Designing an antibody Fv against a bacterial rubrerythrin family protein

This site asks a binder to handle mixed chemistry. A helical face sets small hydrophobic patches among acidic and basic side chains, and the adjoining loop runs from glutamates into a string of lysines. A binder has to cover the nonpolar surface without burying charges that have no partner. All structures and binding changes here are computational predictions, not experimental observations.

Target sequence: MSTVKKTTNLTPEMKDSDFHKFFIEEIQDIYWAETHLVKALPKMQKAATSKQLAKAIEKHLEETKKHVETLEKVFELLEEKAKAKKCEAMAGLLEEGNSIIEDTDKDTMTRDAGIILAAQKVEHYEIATYGTLRVFAQHMGHTEIYDLLSETLENEKATDVALTELAENFVNEEAVAE

Starting Fv: VH: DVQLQESGPSLVKPSQTLSLTCSVTGDSVEYFSLSWIRKFPGNRLEYMGFVAFSGSKYYNPSLKSRISITRDTSKNQYYLDLNSVTTEDTATYYCANLEDGYWGQGTLVTVSA VL: DIVLTQSPATLSVTPGNSVSLSCRASQSVSDELHWYQQKSHESPRLLIKYASDRVSGIPSRFSGSGSGTDFTLSINSVETEDFGMYFCQQDSSFVDTFGGGTKLEIK

Backbone model:
Amino acid sequence: MSTVKKTTNLTPEMKDSDFHKFFIEEIQDIYWAETHLVKALPKMQKAATSKQLAKAIEKHLEETKKHVETLEKVFELLEEKAKAKKCEAMAGLLEEGNSIIEDTDKDTMTRDAGIILAAQKVEHYEIATYGTLRVFAQHMGHTEIYDLLSETLENEKATDVALTELAENFVNEEAVAE
Amino acid sequence: DVQLQESGPSLVKPSQTLSLTCSVTGDSVEYFSLSWIRKFPGNRLEYMGFVAFSGSKYYNPSLKSRISITRDTSKNQYYLDLNSVTTEDTATYYCANLEDGYWGQGTLVTVSA
Amino acid sequence: DIVLTQSPATLSVTPGNSVSLSCRASQSVSDELHWYQQKSHESPRLLIKYASDRVSGIPSRFSGSGSGTDFTLSINSVETEDFGMYFCQQDSSFVDTFGGGTKLEIK
């Protein structure tokens, strides 16, 4: 009798492997990134000038909270403590986002264009990370984890598309006119 | 900057429940994880448990039947309850965010009749 | 639980000299070993993460090395503010554990 719906490959050999330890470390890294993105998004939302951008950021904040919950389920499936490891890439991206807000004038579409720039850099970092990590999970036989990471990946891709559409169809044209 | 501050009674009688509060400023507990650690006389440190970002909890098995860690997002606070204390629970209690290295100042709780 | 054994229990040193503090784990913790300093009446201060990564703001005279089961904290040219207790901590298992500490005191 077998079931293939929910598998996590935690043999002693897998748990001791360098690749599995590396995978866990990268899950810890993206966990730090997502938890700190949750902290940053309310500030970006408050700084947004257009209603359309503020709404997009609010939606993504709620989605990012779900991403954190998904990662905590991933840790549970791996039989690992939900532990964050500082993500230097995300820390830098978030600092750049803060600088854009500080260096642009309140209530301008130029600020909105800058916020989208910062947000899309974040999305592309996450797309690269989740895209890679889900494939690692697949190769190691962590099929439920593959599914969970794939769901987050598709959500990040959808956010990136939405930000591109907002920038190209509205925000950037308004910023130029300023 | 994030600041953590423990508060609660400094004296608790045996068999009672020790209840402590950790107040967080500079960040929201919705976006935070927090551990409770205690230091016994003689400088031995013991990890008591933590509450994860999403509210999931983990307790040291040595305390599992007696410990409860909770949070209140509206008050930006975490709570520690330790039931049925004895004099062996006398310690300085800390709340901490270990991944970022933030510790409260600690609060000494003495358990005596 | 993973037991961390620190040695020596007490280390006396003249300021300006260098010291090494040992932490040994009962089983491998990979690089998930962290070092703290605690002075009297103060909270622990994180010095080193992941065996060797010095925390921002910590003087360069502090360094860490090791992996697996054997770890060393080194203090080059000890200064008077360095006296106090030093603890190692592991977080590779569900239950974090701490070493018993090394007291660094003036000779």

Numbering is sequential along each chain, and binder residues are labelled heavy or light. In the starting model, heavy Tyr31 and heavy Phe53 lie against the helices around target Val38. Light Glu32 and light Asp91 form salt bridges with target Lys83, and light Asp96 pairs with target Lys81. Each round tests a mutation against the baseline, the best design so far.

Round 1. Heavy F53P is predicted to weaken binding. In the baseline, this CDR-H2 phenylalanine rests on target Thr35, Val38 and Val68, and its backbone hydrogen-bonds to target Glu72. The proline variant has no reliable modelled pose, so its contacts are unknown. Proline lacks both the aromatic ring and a backbone NH, and it restricts the loop's shape, any of which could matter. Phe53 stays.

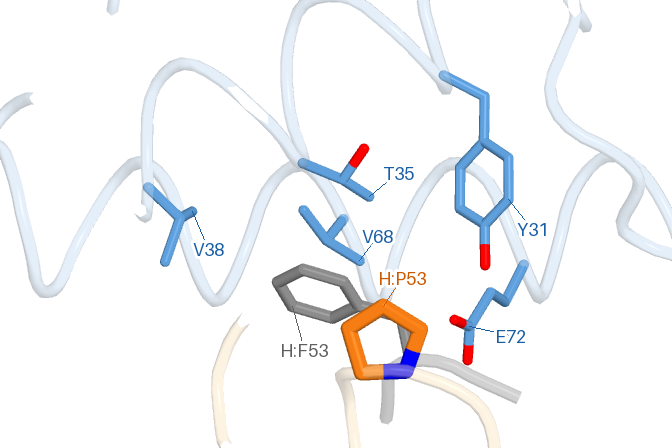
Heavy F53P near target Thr35, Val38, Val68 and Glu72, with the old side chain in gray, the new one in orange and target residues in blue. Dashes in these pictures mark polar contacts in a single prediction; a bond that most other predictions lack is treated as absent in the text.

Round 2. With heavy E99Y, computed binding goes down. The original glutamate, in CDR-H3, lies against target Ala84, between lysines of the loop. The tyrosine variant cannot be placed with confidence. Losing a negative charge beside this basic stretch is a plausible cause, as is the added bulk, and the mutation is dropped.

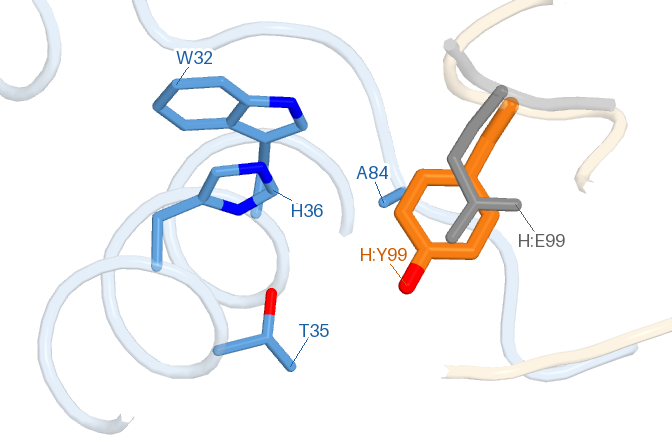
Heavy E99Y with target Trp32, Thr35, His36 and Ala84.

Round 3. Heavy E99R is predicted to destabilize the complex. There is again no dependable pose to compare with the glutamate's contact on target Ala84. Arginine is longer and reverses the charge, so repulsion from the target's lysines is a reasonable guess. The starting design remains the baseline.

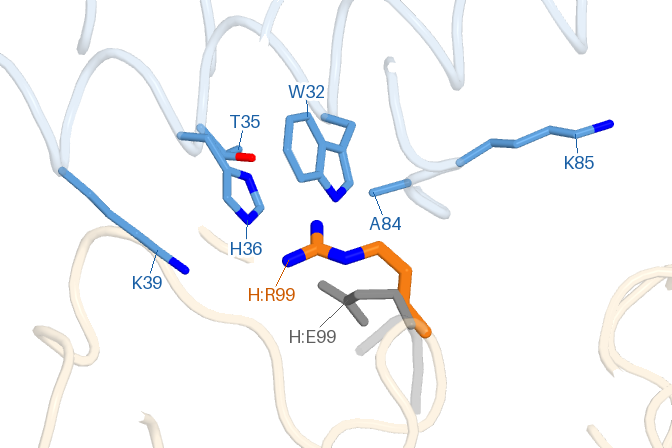
Heavy E99R, laid onto the earlier design's pose, with target Trp32, His36, Lys39, Ala84 and Lys85.

Round 4. Light E32D is predicted to strengthen binding. This CDR-L1 residue forms a salt bridge with target Lys83 both before and after, so the contacts alone do not explain the gain. Aspartate carries the same charge on a side chain one methylene shorter, and it may give up less flexibility in reaching the lysine. The mutation enters the baseline.

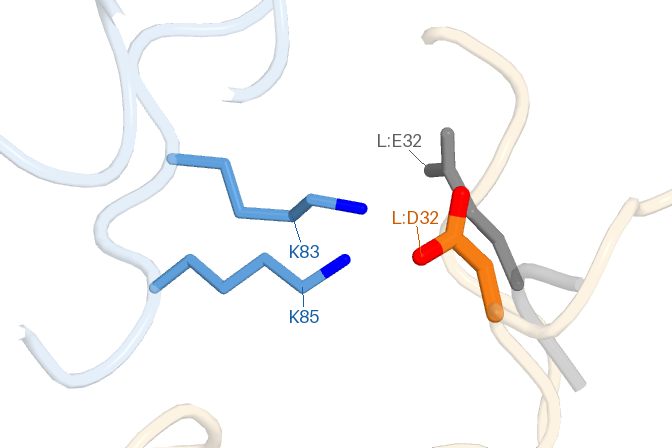
Light E32D with target Lys83 and Lys85.

Round 5. Heavy S54A is predicted to improve binding by a large margin. The serine, in CDR-H2, hydrogen-bonds to target Glu72 through both its side chain and its backbone. Alanine keeps the backbone bond and settles against target Val68, Glu69 and Glu72. Nearby, heavy Ser56 now touches Glu72 and hydrogen-bonds to it through side chain and backbone. The likely explanation is that a methyl group fits the helix surface better, while Ser56 takes over the hydroxyl's job of satisfying the carboxylate. The baseline now carries light E32D + heavy S54A.

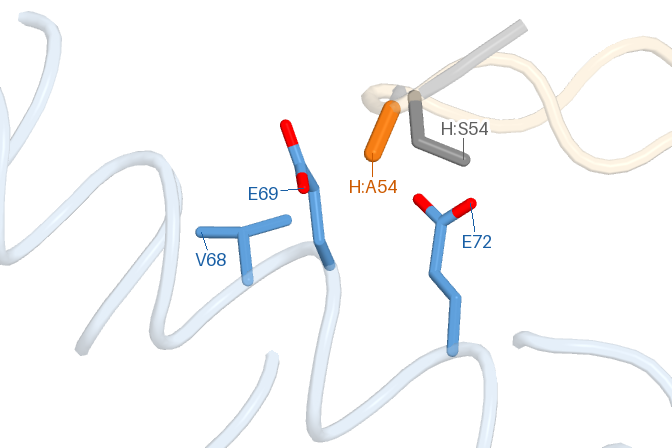
Heavy S54A with target Val68, Glu69 and Glu72.

Round 6. Heavy Y31H leaves computed binding about the same. In the current baseline, this CDR-H1 tyrosine covers target Val38, Lys39 and Lys65, with a backbone hydrogen bond to Lys39 and a side-chain one to Lys65. Histidine only leans on Lys39. A hydrogen bond that the baseline makes between heavy Glu99 and target Trp32 also disappears. The contacts do not show why these losses cost so little. With no gain, heavy Tyr31 is kept.

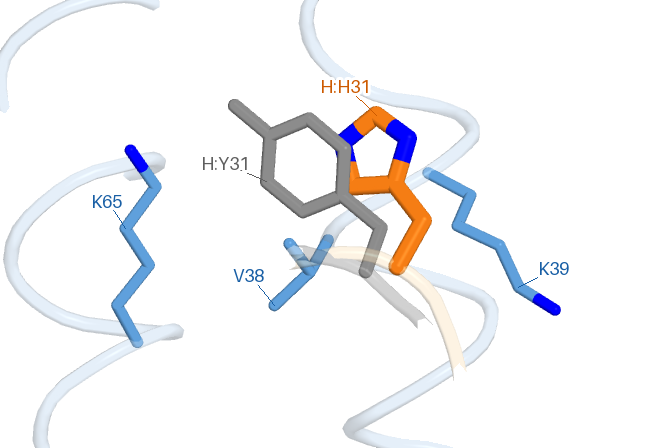
Heavy Y31H with target Val38, Lys39 and Lys65.

Round 7. Heavy F53P, now on the updated baseline, is predicted to impair binding. This time the model yields a pose, in which proline touches target Tyr31 and Thr35. The phenylalanine's contacts with target Val38 and Val68 are gone, as is its backbone hydrogen bond to Glu72. That last loss fits proline's inability to donate such a bond. The baseline is unchanged.

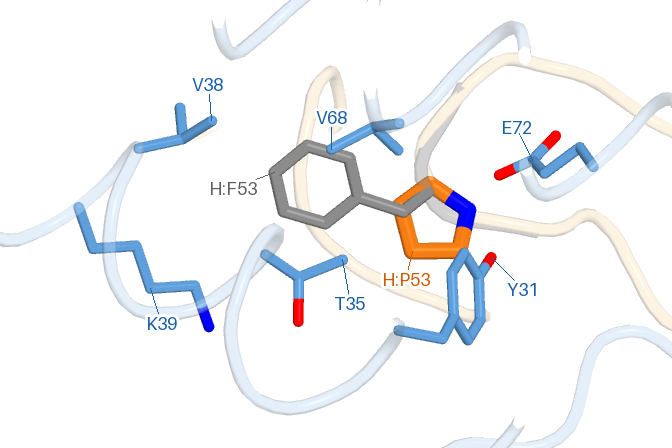
Heavy F53P with target Tyr31, Thr35, Val38, Val68 and Glu72.

Round 8. Computed binding holds roughly steady with heavy Y31W. Tryptophan covers target Val38, Lys39 and Lys65 as tyrosine does and extends to Val68, but it gives up the hydrogen bonds to the lysines. Extra packing may offset the lost bonds, although the histidine result suggests more simply that this position tolerates different rings. The mutation is not carried forward.

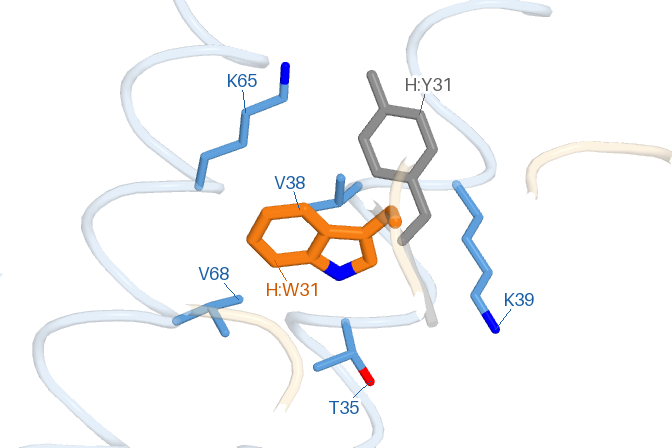
Heavy Y31W with target Val38, Lys39, Lys65 and Val68.

Round 9. Computed binding goes down with heavy E99H. The glutamate's hydrogen bond to target Trp32 gives way to histidine resting on target Ala84, and light Phe94 loses its hold on target Glu80 and Lys81. The Trp32 bond is unlikely to be the whole story, since round 6 loses it without penalty. Tyrosine, arginine and histidine all remove the negative charge and add bulk, so either could be responsible. Heavy Glu99 stays.

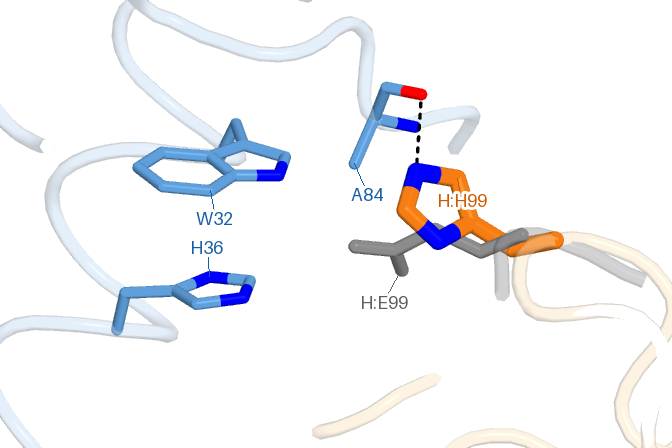
Heavy E99H with target Trp32, His36 and Ala84.

Round 10. Light F94L is predicted to have little effect on binding. In CDR-L3, phenylalanine lies along target Glu80 and Lys81, and leucine keeps those contacts while adding Glu79. Heavy Tyr58, however, loses its packing on target Lys81 and Ala82 and its hydrogen bond to the Ala82 backbone. An aliphatic side chain seems able to cover this stretch of loop, but it brings no net benefit and is not adopted.

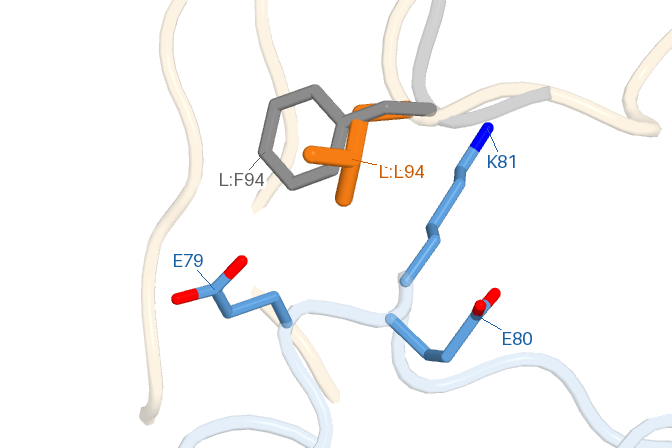
Light F94L with target Glu79, Glu80 and Lys81.

Round 11. With light F94Y, the predicted stability of the complex is essentially unchanged. The ring's contacts shift from target Glu80 and Lys81 to Glu79 and Glu80, and the bond between heavy Glu99 and target Trp32 is lost. The added hydroxyl finds no hydrogen-bonding partner on the target, which may be why it offers nothing. Light Phe94 remains.

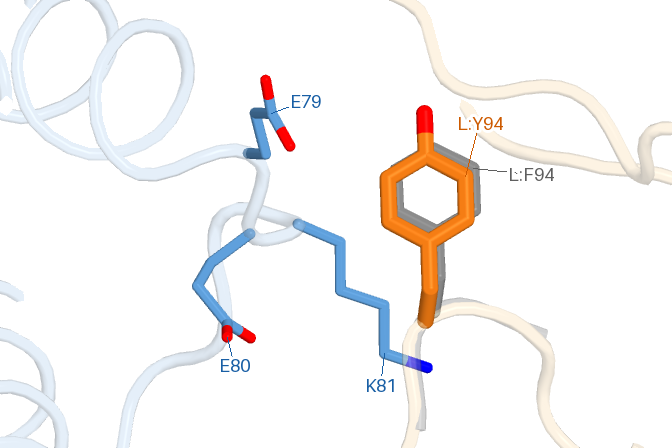
Light F94Y with target Glu79, Glu80 and Lys81.

Round 12. Heavy A52L is predicted to destabilize the complex severely. The alanine, in CDR-H2, only grazes target Tyr31, Glu72 and Ala82, and the leucine variant has no trustworthy pose. Such light contact can look like a gap to fill. More probably the space is too tight for a branched side chain, which could displace the neighbouring residues that hold Glu72. Heavy Ala52 stays.

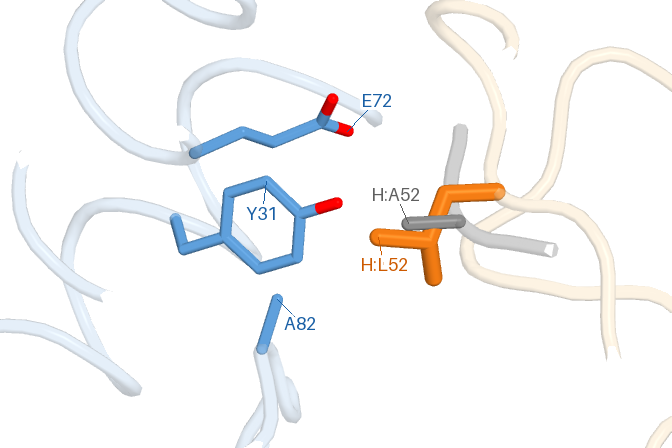
Heavy A52L with target Tyr31, Glu72 and Ala82.

Round 13. Heavy F53Y is predicted to leave binding much as it is. Tyrosine touches target Tyr31 and Thr35, leaves Val38 and Val68, and keeps the backbone hydrogen bond to Glu72. Proline touches the same residues in round 7 but lacks that bond and fares worse. The comparison suggests that the backbone bond, the loop's shape or the presence of an aromatic ring matters more than contact with the valines. The baseline keeps phenylalanine.

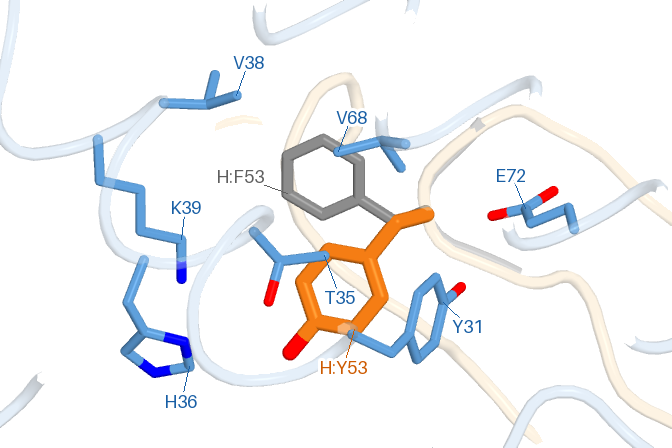
Heavy F53Y with target Tyr31, Thr35, Val38, Val68 and Glu72.

Round 14. Light Y50W makes no appreciable difference to computed binding. Either ring in this CDR-L2 position lies against target Lys85, as aromatics often do along a lysine's hydrocarbon stem. The variant loses the heavy Glu99 bond to target Trp32 and the baseline's salt bridge between light Asp32 and target Lys85. The larger ring may compensate, or those interactions may contribute little. Light Tyr50 is retained.

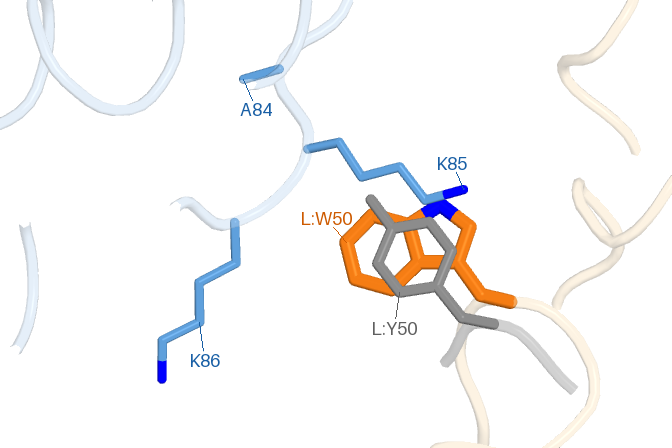
Light Y50W with target Ala84, Lys85 and Lys86.

The best design is the one from round 5, light E32D + heavy S54A. Its predicted binding is much stronger than that of the starting Fv, and its interface is modelled with confidence.

Final Fv: VH: DVQLQESGPSLVKPSQTLSLTCSVTGDSVEYFSLSWIRKFPGNRLEYMGFVAFAGSKYYNPSLKSRISITRDTSKNQYYLDLNSVTTEDTATYYCANLEDGYWGQGTLVTVSA VL: DIVLTQSPATLSVTPGNSVSLSCRASQSVSDDLHWYQQKSHESPRLLIKYASDRVSGIPSRFSGSGSGTDFTLSINSVETEDFGMYFCQQDSSFVDTFGGGTKLEIK

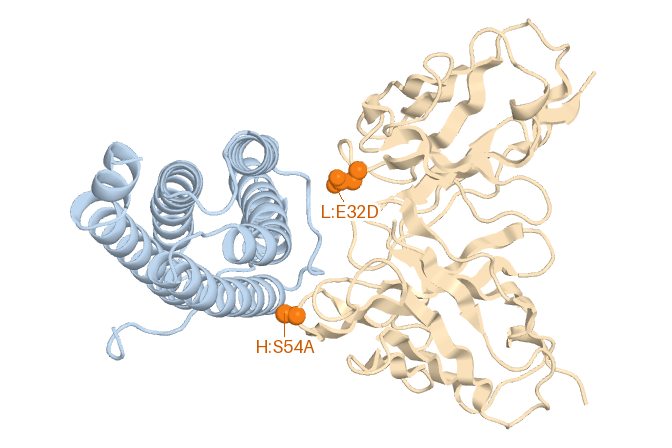
The whole final complex, with the target in pale blue, the binder in pale orange and the side chains that differ from the start as orange spheres.

On the helical face, the predictions favor a close-fitting CDR-H2 built around target Glu72. That means alanine at heavy 52 and 54, phenylalanine or tyrosine at heavy 53, and a serine at heavy 56 to join the backbone in hydrogen-bonding to the carboxylate.

At the loop, they favor acidic side chains facing the lysines. In the final model, light Asp96 pairs with target Lys81, light Asp91 and Asp32 with Lys83, and light Asp31 and Asp32 with Lys85. Of these positions only light 32 is varied, and there aspartate is preferred to glutamate. Heavy Phe50 and Tyr58 add packing on target Lys81, and heavy 99 does best as glutamate.

Heavy 31, light 50 and light 94 accept the other rings tried, and light 94 also accepts leucine, all without predicted gain. The changes to avoid are proline at heavy 53, a side chain as bulky as leucine at heavy 52, and larger neutral or basic residues at heavy 99.